# Mutating a minibinder against an NYN domain-containing protein from Ignavibacteriota

Target sequence: MKHYLIDGNNLLHKMKDLKSVQKENPQESREKLAHRLDRFFLNKKVKATLHFDGFPQEAIKTLKVKILYSESKTADDEIRLQIDRTKNPKTLIIVSSDRRIYEYAKVNSAEYLKAEDFVQEMKKLNKKSEEEERIKSIDDEAIKKLFGVDE

Starting binder sequence: NRLYEYRRRRRRFERVRRRWQELIRENEEEDPEFVRFLRRELRENERNFERFMREEEEFLRRERFAQ

This is the structural model for those sequences.
């Protein structure tokens, strides 16, 4: 089973709408990111851990995504520690554009995705899901016409 | 099999050493903070490699005495 380790602050900086929210309300930006990731991962057969720098303010409730705060350390330190503790790091997918993190993942045989690429993956899946639903609706109507269900 | 696992783990330590040394050379002048991180990681890898080799030698020594 794959396990995503996500550098939350790094990912926020690559999401334009959340980056602007972060300046005015850091807690809101954390909540929005966590909920988007929760929806993205909810029906996937993977584990996902979202790492934030600093201390929690208010609890963020999620159904699928686990949230960890580095507190006195950094999210970088916590992600590297998790890579060290994993028996089979090939099951890990590290999401960060921080060079120290993704080079550490690579040399320890963990997979990595730069934050920009992960944002595009999230966008592709949302588009595909919406397109599939539209196509399914159109396809059902076309099938009825072709087979003449009312014949 | 133990021999296969030994060779695989040994080669991983050696690959990590080569990669860190390569990155240090490539970044020594341009990114000294990253190089400082890499040198720390390289030292840790070498300590773990030495421990791994010592543990393997001890295991083989004990196996010979048991036969």
């Amino acid at each position: 089973m794959k396990h995503y380790l996500i550098d939350g602050n790094n990912l926020l900086h690559k999401m334009k709408d959340l980056k602007s929210v972060q300046k005015e309300n850091p807690q809101e930006s954390r909540e929005k990111l966590a909920h988007r990731l929760d929806r993205f991962f909810l029906n996937k057969k993977v584990k996902a851990t979202l790492h934030f720098d600093g201390f929690p303010q208010e609890a963020i409730k999620t159904l699928k995504v686990k949230i960890l705060y580095s507190e006195s350390k950094t999210a970088d330190d916590e992600i590297r520690l998790q890579i060290d503790r994993t028996k089979n790091p090939k099951t890990l997918i590290i999401v960060s554009s921080d060079r120290r993190i993704y080079e550490y993942a690579k040399v320890n045989s963990a997979e990595y995705l730069k934050a920009e690429d992960f944002v595009q993956e999230m966008k592709k899946l949302n588009k595909k899901s919406e397109e599939e639903e539209r196509i399914k609706s159109i396809d059902d109507e076309a099938i009825k016409k072709l087979f003449g269900v009312d014949e | 099999n133990r021999l296969y696992e030994y060779r695989r783990r040994r080669r991983r330590f050696e690959r990590v050493r080569r990669r860190w040394q390569e990155l240090i050379r490539e970044n020594e002048e341009e990114d000294p903070e990253f190089v400082r991180f890499l040198r720390r990681e390289l030292r840790e890898n070498e300590r773990n490699f030495e421990r791994f080799m010592r543990e393997e030698e001890e295991f083989l020594r004990r196996e010979r005495f048991a036969q």

All structures and effects on binding described here are computed predictions, not laboratory measurements.

## Round 1: F37W

For F37W, the prediction is that binding improves over the starting design, which the model cannot place reliably on the target. W37, in the binder's second helix, rests against target R100. Its broad ring plausibly steadies an unsettled interface by covering the arginine side chain. The mutation is carried forward.

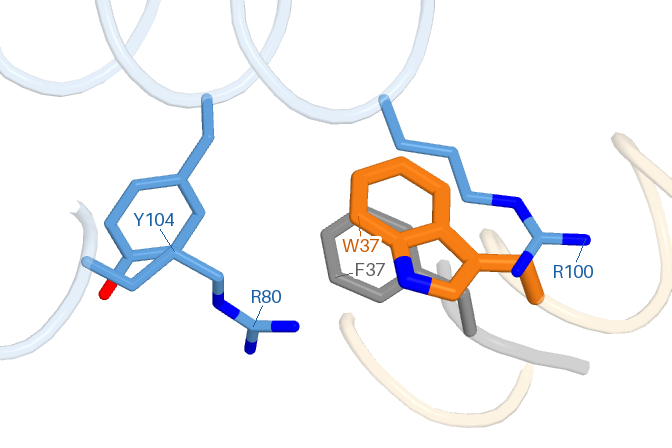
F37W near target R80, R100 and Y104, with the old side chain gray, the new one orange and target residues blue. Throughout, dashed lines are the polar contacts of just the one model drawn; only those that persist from model to model count as bonds in the text.

## Round 2: E33D

Were the binder to take on E33D, predicted binding would be about that of the best design so far. Neither acid makes lasting contact with the target from this second-helix position, so shortening it probably matters little. E33 stays.

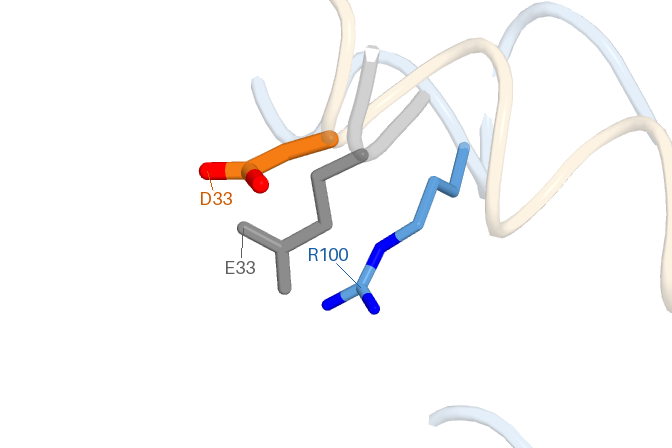
E33D beside target R100.

## Round 3: V16L

Should the binder carry V16L, its affinity is expected to fall. Both side chains lie against target V107 from the first helix, so the contacts do not explain the loss. Leucine may be too long for the space, and V16 is retained.

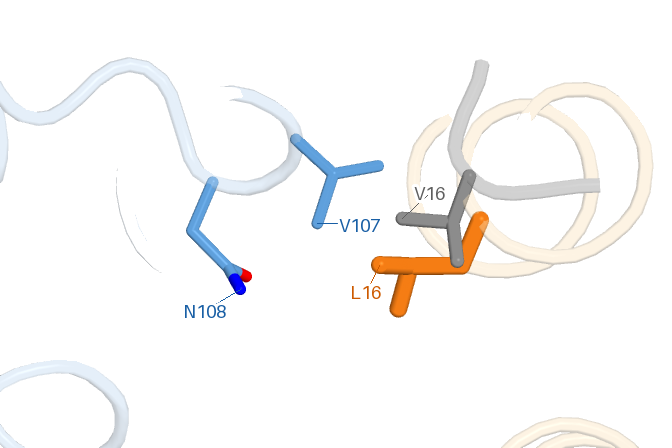
V16L with target V107 and N108.

## Round 4: R8H

The binder bearing R8H is predicted to hold the target about as well as the best design so far. R8, in the first helix, only grazes target K87, and histidine makes no persistent contact, so little appears to be lost. The mutation is not kept.

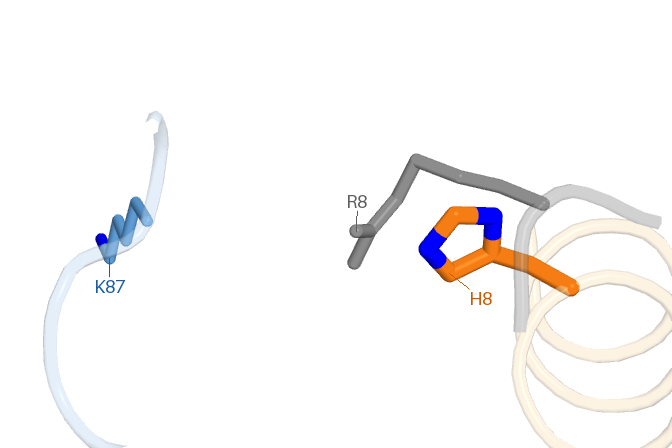
R8H near target K87.

## Round 5: E33Q

The computed result for E33Q is essentially unaltered binding. Glutamine brushes target R100, where glutamate had no stable partner. Together with E33D, this suggests that neither the length nor the charge of E33 contributes much. The design is unchanged.

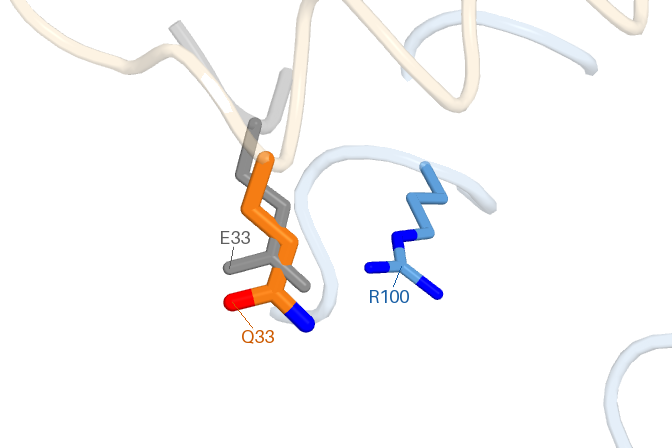
E33Q beside target R100.

## Round 6: F34K

With F34K, modelled binding deteriorates. F34, in the second helix, lies against target R99 and R100, whereas lysine scarcely reaches R99. Replacing a ring with a positive charge beside these arginines is probably unfavorable.

The binder also shifts. Its R12 gives up a hydrogen bond to target N108 for one to the T86 backbone and contact with P89, while its V16 meets N108. Binder R19 loses both its salt bridge to target E103 and its like-charge proximity to K106. F34 is retained.

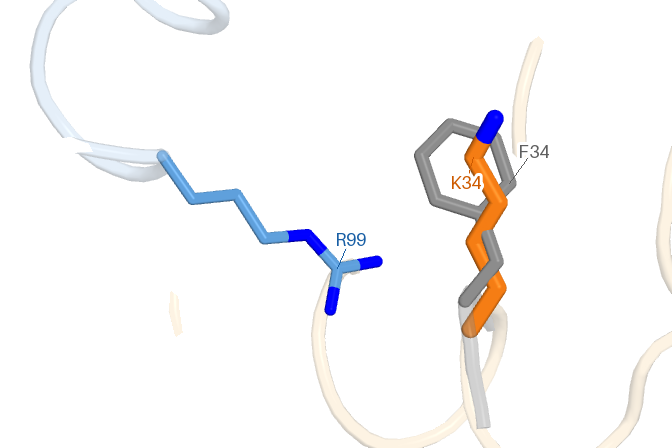
F34K near target R99, with the old binder laid onto the new pose.

## Round 7: F34E

Were the binder to adopt F34E, the predicted result would be a large loss of binding. No reliable placement remains to succeed the ring's contacts with target R99 and R100. An acid might seem suited to arginines, but both charges fare poorly here, suggesting that the ring's flat surface matters more. The mutation is discarded.

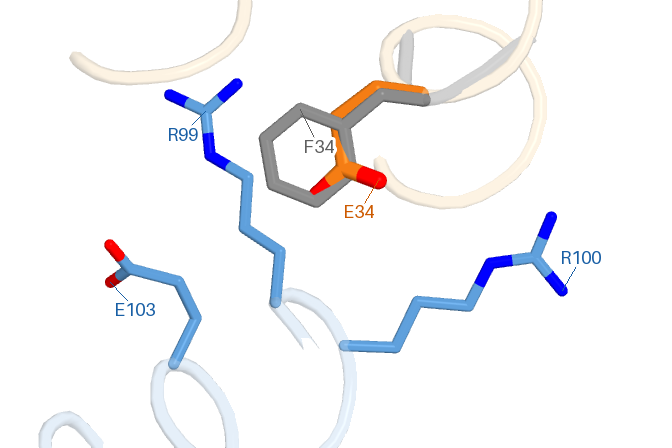
F34E laid onto the earlier design's pose, with target R99, R100 and E103.

## Round 8: R8W+R12Q+N27W+E41I

Should the binder carry R8W+R12Q+N27W+E41I, its predicted affinity falls. In the first helix, W8 grazes target K87 as arginine did. Q12 forfeits the salt bridge to target D84 and the hydrogen bond to N108, and W27 loses the hydrogen bond to R99.

In the second helix, I41 trades a salt bridge with target R80 for nonpolar contact with R80 and Y104. Binder E44 now pairs with R80, but binder R40 brings a like charge close to it. The lost polar bonds are a plausible cause, though no single mutation can be blamed. None is kept.

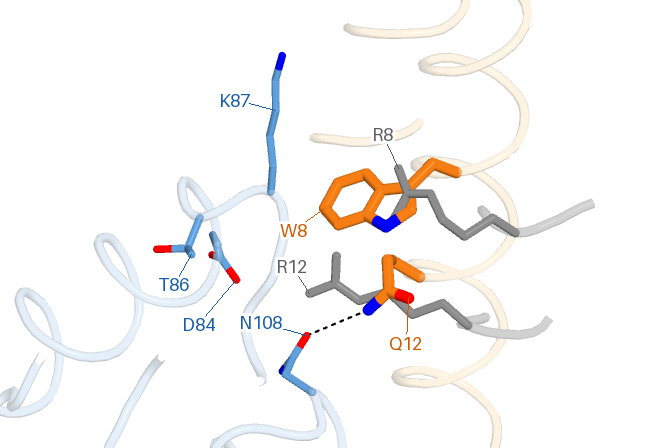
R12Q and R8W with target D84, T86, K87 and N108.

## Round 9: W37M

The binder bearing W37M is predicted to bind far worse than the best design so far. Tryptophan rested on target R100, but with methionine the model finds no dependable arrangement. A flexible hydrophobic chain apparently cannot substitute for an aromatic face, so W37 stays.

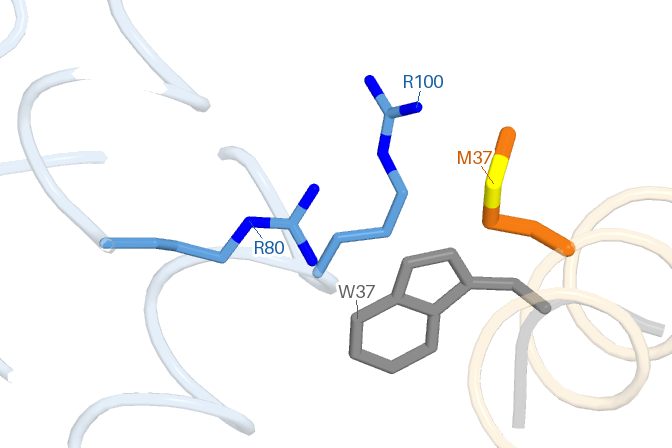
W37M with target R80 and R100.

## Round 10: R15H

For R15H, computed binding is roughly unaltered. From the first helix, arginine skims target V107 and S109, and histidine skims only V107. The position seems peripheral, and R15 is retained.

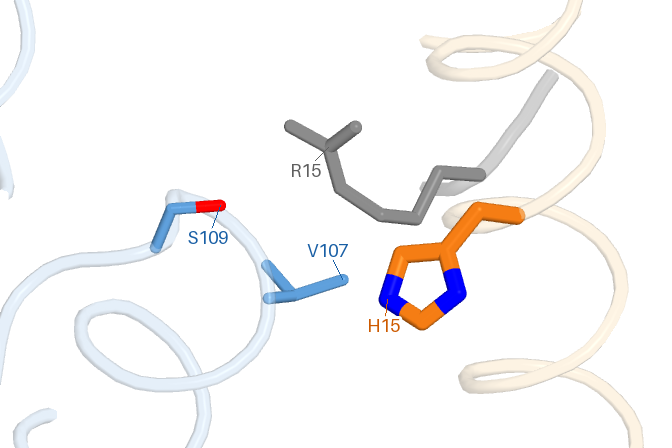
R15H with target V107 and S109.

## Round 11: V16D+N27S+F34I+E41D

With V16D+N27S+F34I+E41D, predicted binding deteriorates sharply, and the binder's position becomes uncertain. The original residues supplied, respectively, contact with target V107, a hydrogen bond to R99, a ring against R99 and R100, and a salt bridge to R80. A charge facing valine, a missing ring or shorter polar side chains could each contribute, but their effects cannot be separated. The set is dropped.

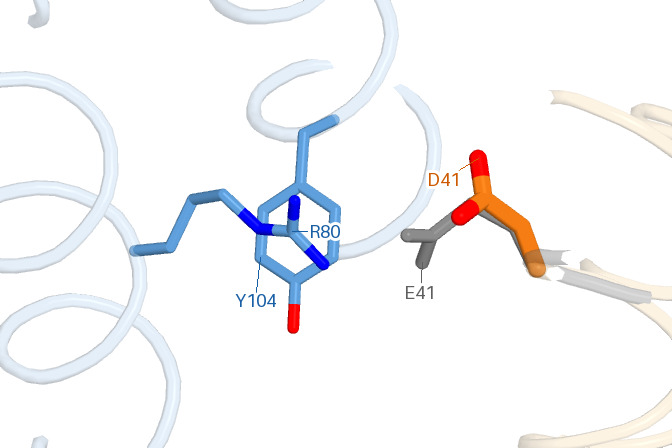
E41D laid onto the earlier design's pose, with target R80 and Y104.

## Round 12: N27Q

Were the binder to take on N27Q, little change in binding would be expected. Glutamine preserves the hydrogen bond to target R99 and also leans against that residue. Either amide seems adequate, and N27 stays.

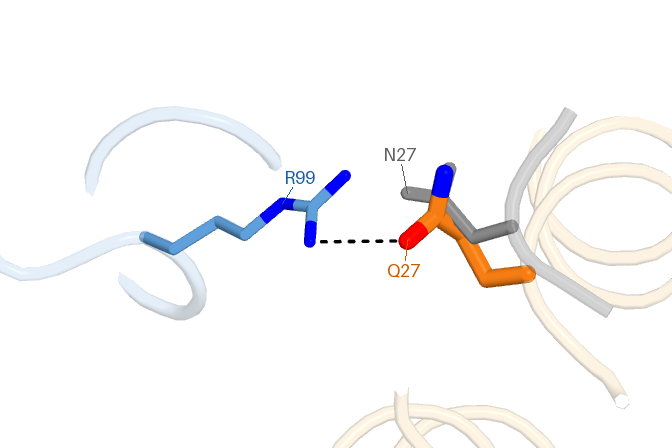
N27Q with target R99.

## Round 13: V16I+L23V+F34Q+E41I

Should the binder carry V16I+L23V+F34Q+E41I, its modelled affinity falls steeply, and no trustworthy complex emerges. In the first helix, V16 had met target V107 and L23 had met E103. In the second, F34 had covered R99 and R100 while E41 paired with R80. Losing the ring at 34 again accompanies a setback, although the other mutations may share responsibility. None is adopted.

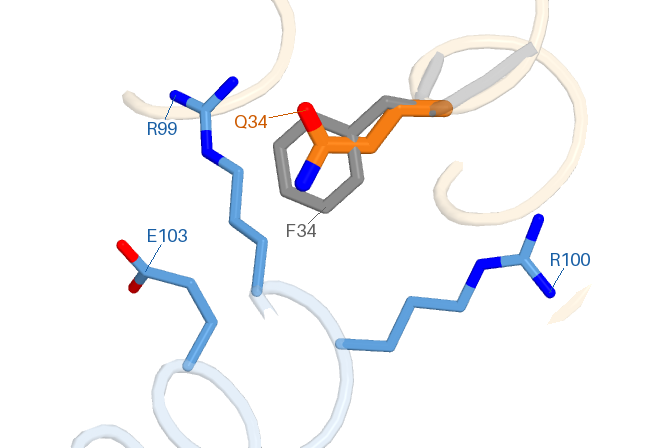
F34Q laid onto the earlier design's pose, with target R99, R100 and E103.

## Round 14: F34Y

The binder bearing F34Y is predicted to grip the target better than the best design so far. Tyrosine keeps a ring against target R99, though no longer against R100. Binder R12 gains hydrogen bonds to the target backbone at I83 and T86. Binder R19 bonds to the V107 backbone, leaving its salt bridge with E103 and the like charge of K106, and binder W20 loses contact with E103.

The added hydroxyl shows no hydrogen bond to the target, so the benefit may come indirectly from the reseated first helix. Y34 is carried forward.

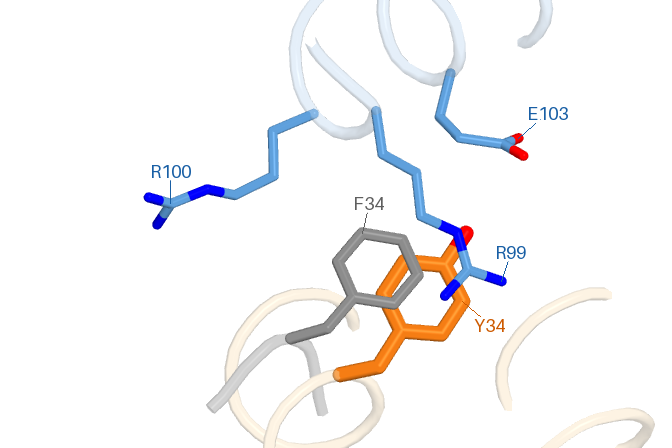
F34Y with target R99, R100 and E103.

## Round 15: Y34H+W37F+E44R+N48R

The computed result for Y34H+W37F+E44R+N48R is tighter binding. Where tyrosine lay against target R99, H34 lies against both R99 and E103 and hydrogen-bonds to each, as suits a ring that can donate and accept such bonds. F37 keeps the contact with R100 but lacks the one tryptophan had with E103.

Further along the second helix, positions 44 and 48 previously had no stable partners. Both arginines now form salt bridges with target D84, and R44 also hydrogen-bonds to Y104, despite approaching the like-charged R80. Binder L23 gains contact with target V107.

No mutation can be credited alone, but the return of F37 indicates that tryptophan is dispensable in this setting. All four are carried forward.

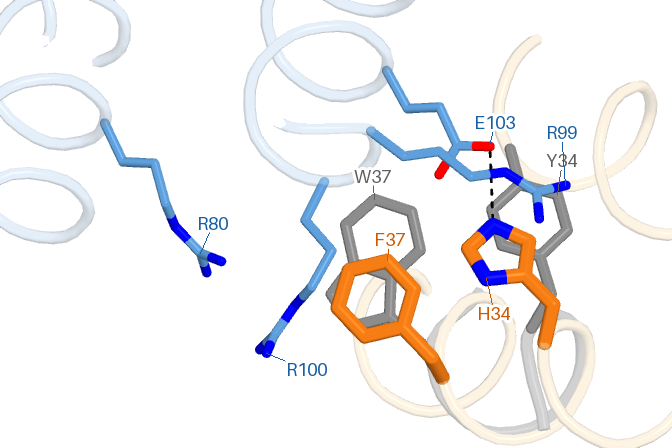
Y34H and W37F with target R80, R99, R100 and E103.

## Round 16: R12Y

With R12Y, predicted binding deteriorates. Tyrosine preserves the contact with target P89 and the hydrogen bond to N108, but loses the backbone bonds to I83 and T86. Binder V16 also parts from target N108, and L23 from V107. Arginine's branched hydrogen-bond donor probably secures this helix in a way a lone hydroxyl cannot. R12 is retained.

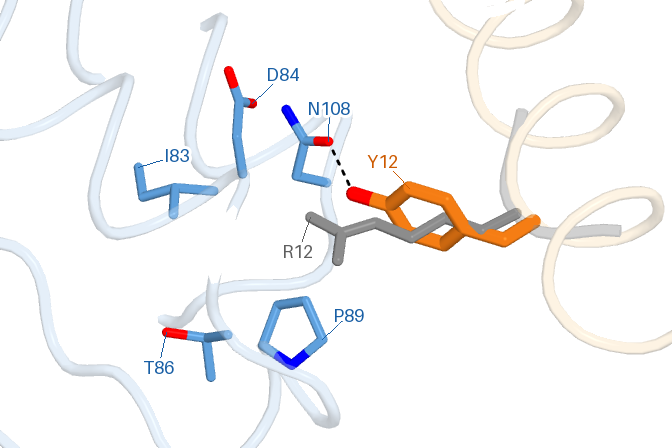
R12Y with target I83, D84, T86, P89 and N108.

## What the target wants from a binder

The best design overall comes from round 15 and differs from the start by F34H+E44R+N48R. It is predicted to bind far better, with a confidently modelled interface.

Final binder sequence: NRLYEYRRRRRRFERVRRRWQELIRENEEEDPEHVRFLRRELRRNERRFERFMREEEEFLRRERFAQ

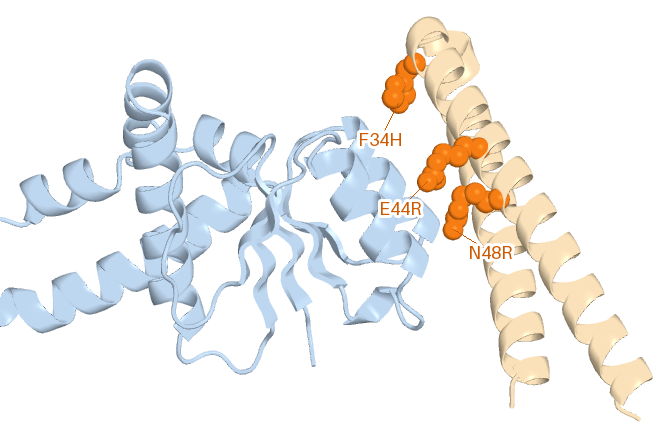
The whole final complex, with the target pale blue, the binder pale orange and side chains that differ from the start as orange spheres.

On the binder's first helix, the predictions favor arginine at 12, bonding to target N108 and the I83 and T86 backbone, and valine at 16 against V107 and N108. Binder R19, W20 and L23 also surround V107, and an amide at 27 bonds to target R99, which pairs with D31 in the binder's loop.

On the second helix, they favor rings at 34 and 37 against target R99 and R100, with histidine at 34 also engaging E103. The best design matches charges further along, with E41 opposite target R80, and R44 and R48 opposite D84, although these positions were never tested singly.

Binder positions 8, 15 and 33 tolerate the substitutions tried, though R8 bonds to the target K87 backbone in the final model. The predictions argue against lysine or glutamate at 34, methionine at 37, leucine at 16 and tyrosine at 12.